Designing a minibinder against a bacterial DUF1488 family protein

Target sequence: MRSRLTREEHTVRFSHLWSAIATRHSDTIDCKFLVNGRGVVVALAHPAFGEFRERAGRPLTDQETAALAAAYLREYLESDREISGATLAVGREEVLRLAGSLGFLR

Starting binder sequence: SSEKKEKVKRLYKKYEAEFGPMIDSWVKDFKKVAKDPEERKEVKENMVNAFAVIIEVLADKQAAKELKFVLEYLLDKNL

Computed backbone of the complex, before any changes:
């Protein structure tokens, strides 16, 4: 990803257009990116998807899920936070906030 | 229409190395969508908007605008 705030050139590739249910240990839908060749998973809290369905009257699509994950990754990288692990956990409220700001909630 | 096609061709070539595979994958996914016209229109609009967000994150606003135009054209051609 090219970050405008760090001035460092980031090569970000969308590795997979899919969601994965994490193990029962962390109930998430996962989206994987490659940041400077290193795998970074954005793990979206699964309960947010049920709540979205109730509010919007439809499920999130895989494409919308990927967009939510990408938007979070952008905010994360622009915040000057270091990637301390391979997984960025995104809570239910944050997922729904992003869905609203991206215009997916009607 | 001929002008749109030439613009899409030029823009696709501009971004092909970075985003060609992603564009092709999203077009392929759209072909699998149900045949109901209203559903297809809604899916197209959602896909194009989601795609633009992803490209803005992976590149910049200029690329997002240009590749949104490309994807919209390709989905409209009923691929």

The site on the target combines a helical stretch from Gln63 to Glu78, the strand residues Val12, Arg13, Phe14 and Phe33, loop residues including Arg7 and Arg58, and the chain's end from Leu102 to Arg106. All structures and outcomes here are computed predictions, and none is measured in a laboratory. Each trial alters the reference, meaning the best design so far, which is initially the 79-residue starting binder.

1. The starting binder has no reliable placement on the target, so its contacts are unknown. What does Asn46Arg/Gln62Glu, in helices 2 and 3, do? Predicted affinity increases greatly, and this becomes the reference. Arg46 forms a salt bridge with target Glu64 and lies against target Arg58 despite their shared charge, while Glu62 makes no lasting contact. The bridge may anchor the binder, but this trial cannot separate the two replacements.

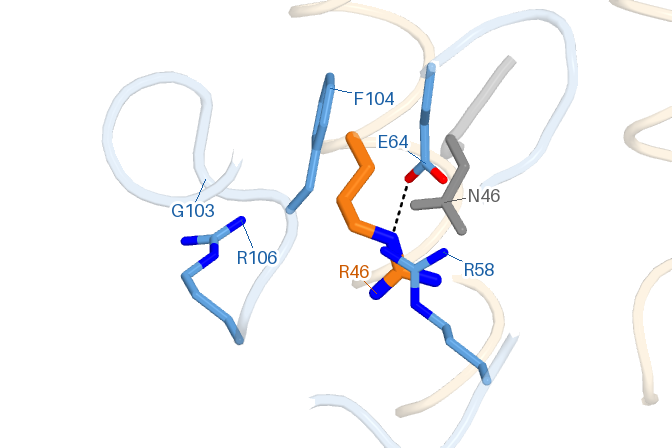
Asn46Arg, with the old side chain gray, the new one orange, and target Arg58, Glu64, Gly103, Phe104 and Arg106 blue. The close-ups each come from a single predicted structure, whose polar contacts are dashed; the description keeps to bonds found in a majority of the models.

2. Binder Val53, in helix 2, rests on target Ala70 and Ala71, while Ala59 has no regular partner. How does Val53Arg/Ala59Lys fare? It is predicted to bind far worse. No dependable pose remains, possibly because a long, charged arginine suits the alanine patch poorly, though Lys59 may contribute.

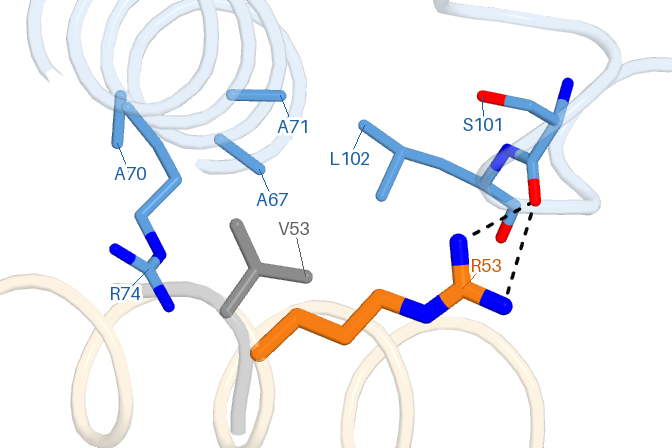
Val53Arg with target Ala67, Ala70, Ala71, Arg74 and Leu102.

3. Binder Glu56, in helix 2, forms a salt bridge with target Arg74. What follows from Glu56Gly? Predicted affinity decreases. The binder shifts, with Gly56 hydrogen bonding to Arg74 through its backbone and Arg46 losing its bridge. The backbone bond probably cannot replace the charge pair.

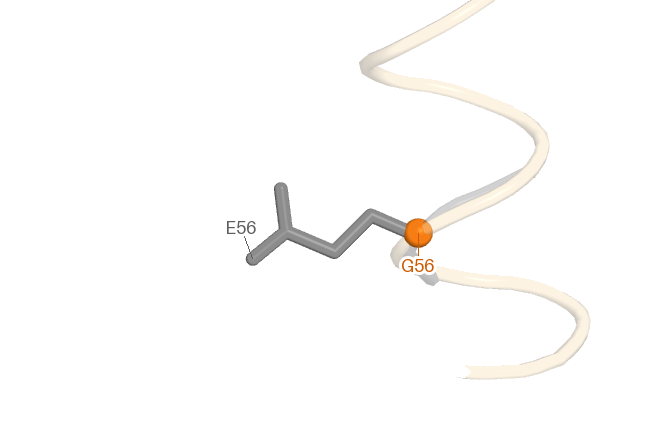
Glu56Gly, with the old binder laid onto the new pose.

4. Does Ala59Asn matter, at a helix 2 position without stable target contact? Yes, it brings a predicted loss. Asn59 finds no partner either, but the pose shifts and the bridge to target Glu64 breaks. Asparagine favors helices less than alanine does, which may be the cause.

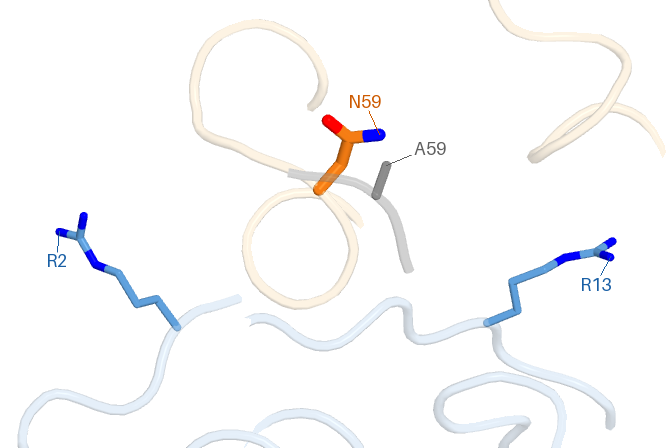
Ala59Asn with target Arg2 and Arg13.

5. Binder Ile55, also in helix 2, makes no consistent contact with the target. What about Ile55Glu? The predicted loss is large. Glu55 stays off the target too, yet the binder moves, parting its Ala50 from target Phe104 and its Leu58 from target Arg13. A charge here may disturb the binder's own hydrophobic packing.

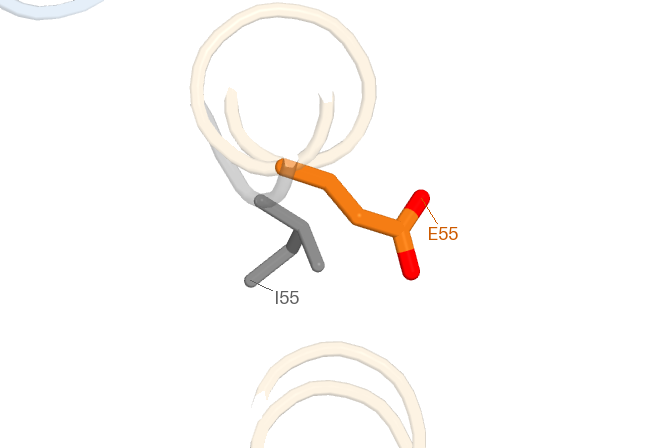
Ile55Glu in the binder.

6. Binder Glu18, in helix 1, only grazes target Arg13. How does Glu18Tyr compare? It is predicted to bind better and is carried forward. Tyr18 has no persistent target contact in this model, so the contacts leave the gain unexplained.

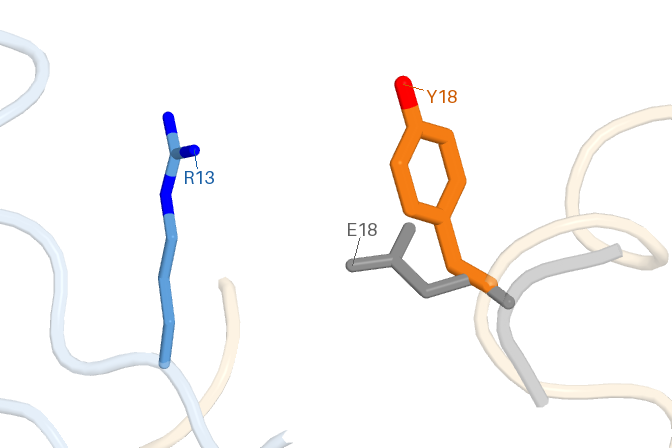
Glu18Tyr with target Arg13.

7. Asp60 sits in a binder loop without a steady partner on the target. What does Asp60Thr do? Predicted affinity decreases sharply. Thr60 gains no contact, while binder Arg46 leaves target Phe104 and binder Val53 leaves target Ala70. Aspartate may help shape the loop after helix 2.

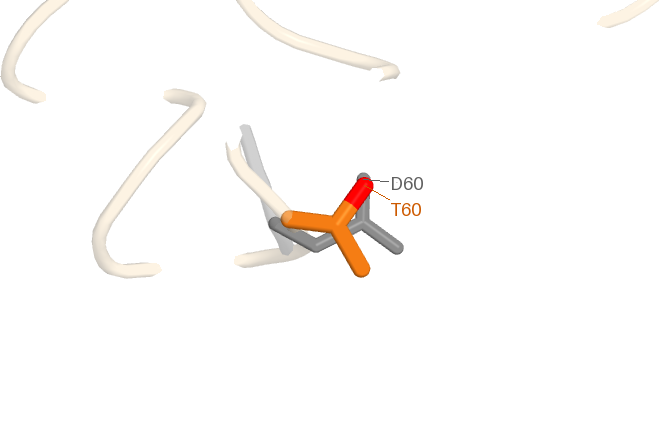
Asp60Thr in the binder.

8. Binder Glu42, in helix 2, just brushes target Arg106. What happens with Glu42Tyr? The design is predicted to bind much worse. It can no longer be placed reliably, leaving no contacts to explain why.

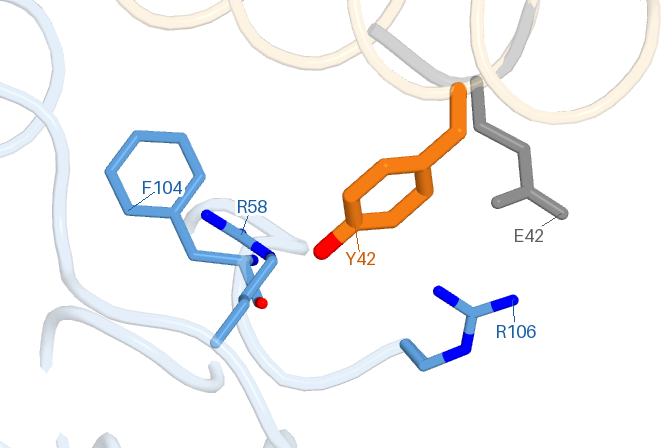
Glu42Tyr laid onto the earlier pose, with target Arg58, Phe104 and Arg106.

9. Binder Val57, in helix 2, sits against target Val12, Ala70 and Arg74. How does Val57Trp fare? A large predicted loss follows. No convincing pose emerges, suggesting that the bulky indole ring overfills a space suited to valine.

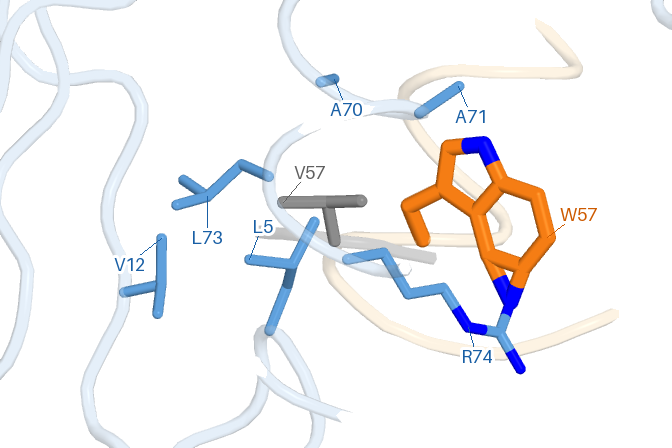
Val57Trp with target Val12, Ala70, Leu73 and Arg74.

10. Binder Ala59 still has no regular target partner. What comes of Ala59Val? It is predicted to bind worse. Val59 makes only glancing contact with target Thr6. Valine, like asparagine, is a poorer helix former than alanine, so both results may reflect the needs of helix 2.

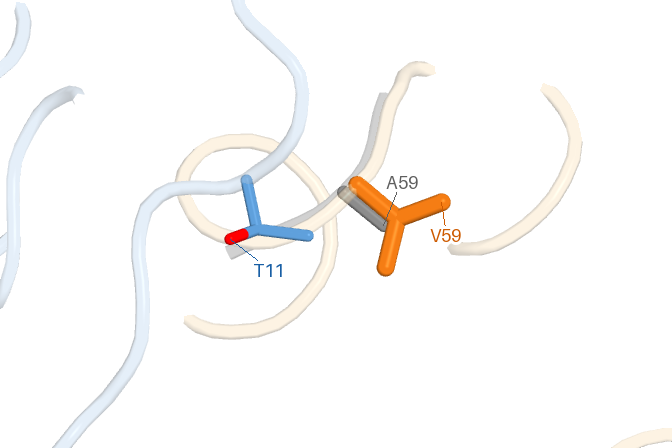
Ala59Val with target Thr11.

11. Binder Glu45, in helix 2, has no lasting target contact. What does reversing its charge with Glu45Arg do? Predicted affinity increases, making this the new reference. Arg45 hydrogen bonds to the backbone of target Gly103, and binder Val53 gains packing against target Ala67 and Leu102. Arginine's reach and hydrogen bond donors probably suit this backbone.

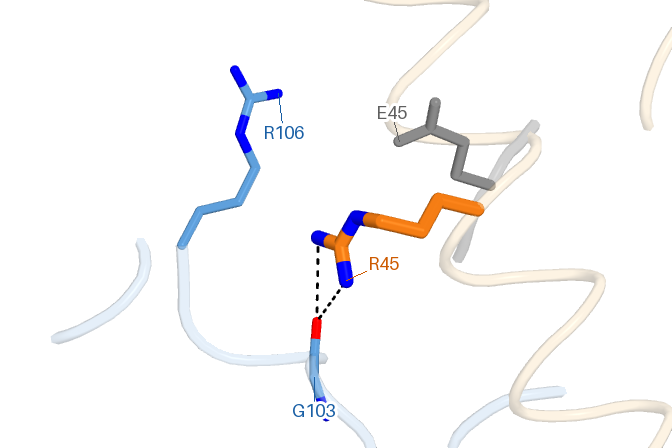
Glu45Arg with target Gly103 and Arg106.

12. In helix 2, binder Ile54 touches target Ala66 and Ala67, and binder Leu58 touches target Arg13 and Phe14. What results from Ile54Val/Leu58Phe? The pair is predicted to bind far worse. Val54 keeps only Ala67, while Phe58 meets target Val12, Phe33, Ala70 and Leu73. The shifted pose breaks the Arg45 hydrogen bond and Arg46 bridge, which may outweigh the new packing. Neither replacement can be blamed alone.

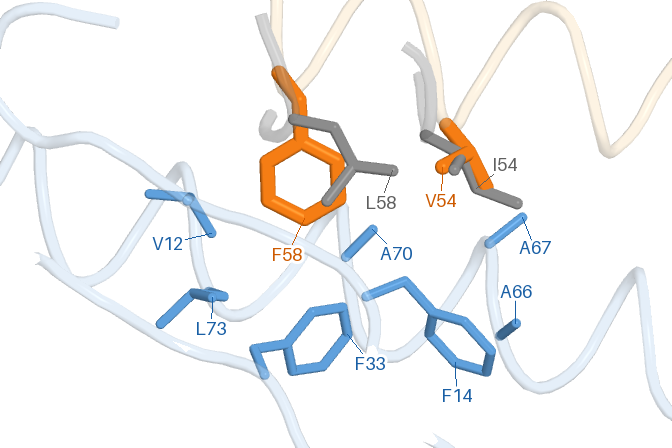
Ile54Val/Leu58Phe with target Val12, Phe14, Phe33, Ala66, Ala67, Ala70 and Leu73.

13. Binder Arg45 bonds to the backbone of target Gly103. How does Arg45Gly compare? Predicted affinity decreases steeply. Gly45 holds no contact, which supports a role for that bond, although glycine may also loosen the helix.

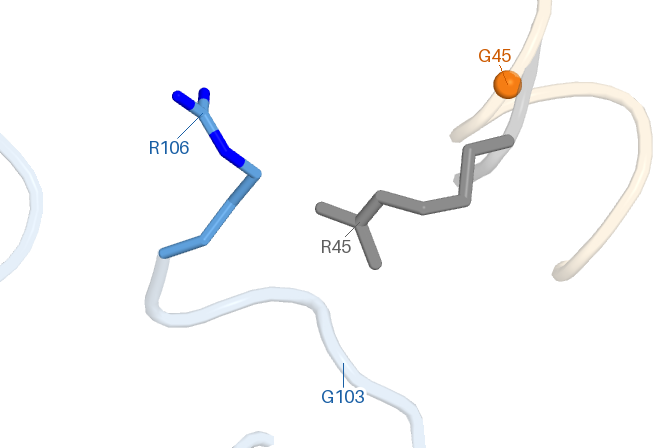
Arg45Gly with target Gly103 and Arg106.

14. Binder Arg46 pairs with target Glu64 and leans on target Arg58 and Phe104. What does the reversal Arg46Asn do? It causes a large predicted loss. Asn46 scarcely reaches Glu64, and binder Arg45 and Asn49 lose their hydrogen bonds to the target backbone. With Glu62 still present, this isolates Arg46, whose length and charge probably both count.

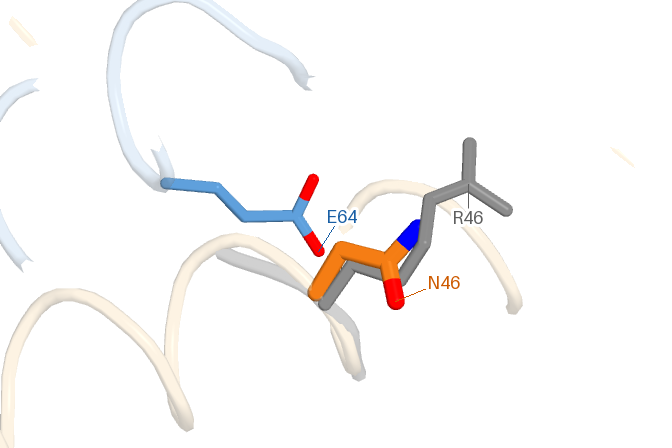
Arg46Asn with target Glu64, the old binder laid onto the new pose.

15. Binder Ile54 lies on target Ala66 and Ala67, while Asp60 has no steady partner. What about Ile54Met/Asp60His? The design is predicted to bind worse. Met54 adds target Phe14 and His60 meets target Arg4, but the binder moves, losing the Arg45 hydrogen bond and Arg46 bridge. That exchange seems unfavorable, whichever replacement drives it.

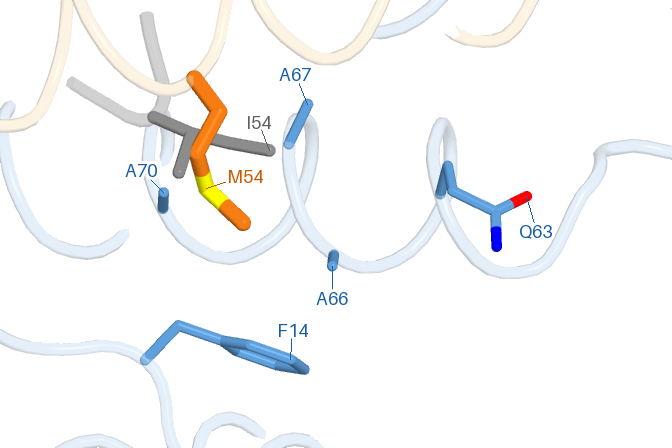
Ile54Met with target Phe14, Gln63, Ala66, Ala67 and Ala70.

16. What does Asp60Tyr do, at the same unpartnered binder loop position? Predicted affinity decreases greatly. Tyr60 makes no stable contact, and the pose shifts, bringing binder Met22 onto target Phe14 while Arg45 and Arg46 lose their polar links. As with threonine, the loop may miss aspartate's structural support.

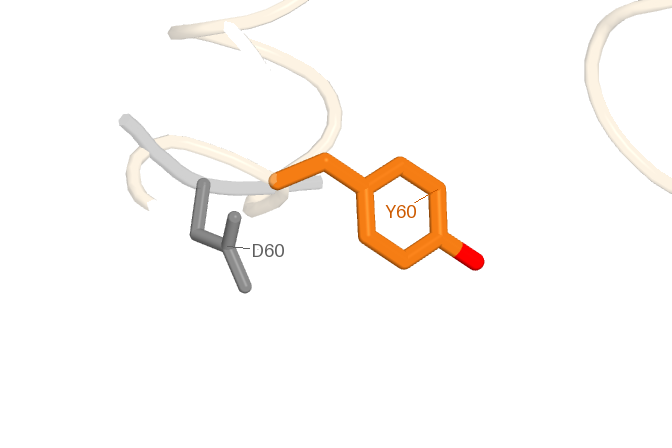
Asp60Tyr, with the old binder laid onto the new pose.

17. Binder Glu42 lightly touches target Arg106. How does Glu42Phe fare? Predicted affinity is about unchanged, and the reference stays. Phe42 rests against Arg106 while the Arg45 hydrogen bond disappears, perhaps an even trade. Why the similar tyrosine fares so differently in an earlier reference is unclear.

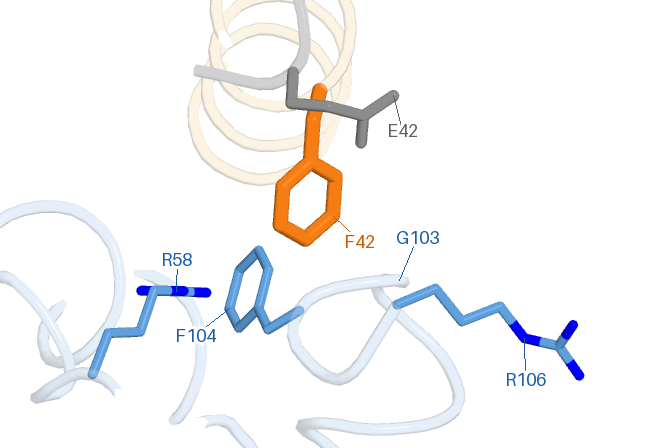
Glu42Phe with target Arg58, Gly103, Phe104 and Arg106.

18. Binder Glu56 pairs with target Arg74 but also lies near the like-charged target Glu78. What follows from Glu56Lys? The predicted loss is large. Lys56 finds no partner, and the shifted binder loses polar links to target Gln63, Glu64 and Gly103. Together with the glycine result, this suggests that the Arg74 bridge outweighs any repulsion from Glu78.

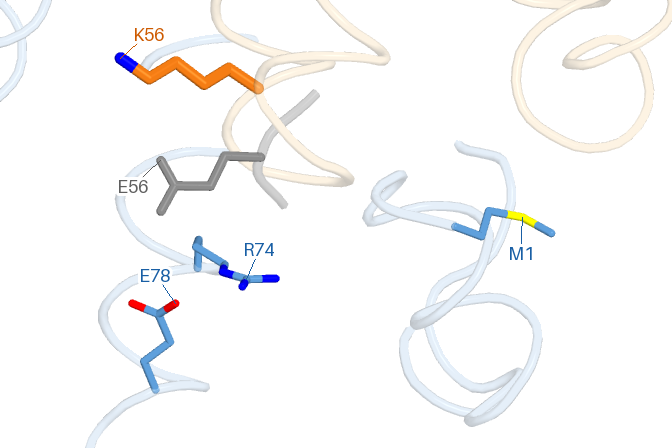
Glu56Lys with target Met1, Arg74 and Glu78.

The best design comes from trial 11 and carries Glu18Tyr/Glu45Arg/Asn46Arg/Gln62Glu. It is predicted to bind far better than the start, with a confidently modelled interface.

Final binder sequence: SSEKKEKVKRLYKKYEAYFGPMIDSWVKDFKKVAKDPEERKEVKRRMVNAFAVIIEVLADKEAAKELKFVLEYLLDKNL

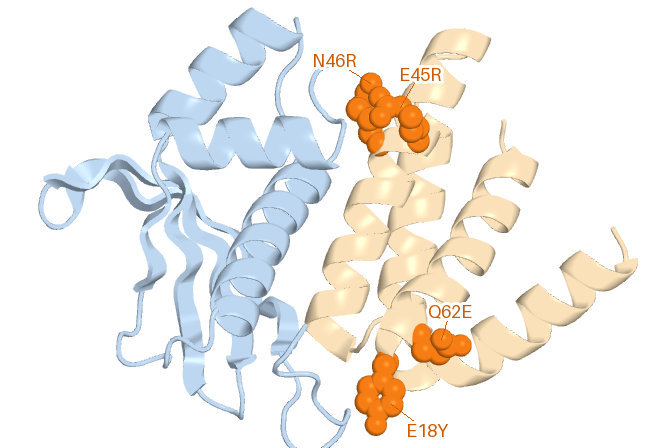
The final complex, with the target pale blue, the binder pale orange and side chains that differ from the start as orange spheres.

The predictions favor a binder whose helix 2 presents a hydrophobic strip with polar anchors at both ends. At one end, arginine at 46 pairs with target Glu64, while arginine at 45 and asparagine at 49 bond to the backbone of target Gly103 and Leu102. At the other, glutamate at 56 pairs with target Arg74. Along the strip, the binder's aliphatic Ala50, Val53, Ile54, Val57 and Leu58 cover the target's alanine-rich helix, its neighboring strand, Leu102 and Phe104. From helix 1, Tyr18 meets target Arg7 in the final model, and the untested Trp26 and Asp29 meet target Gln63.

The predictions also favor keeping binder Ile55, Ala59 and Asp60, although they lack steady target contacts. They disfavor tryptophan at 57, glycine or lysine at 56, short side chains at 45 and 46 and, less certainly, a charge at 53. Extra packing elsewhere brings no predicted gain when it costs the polar anchors.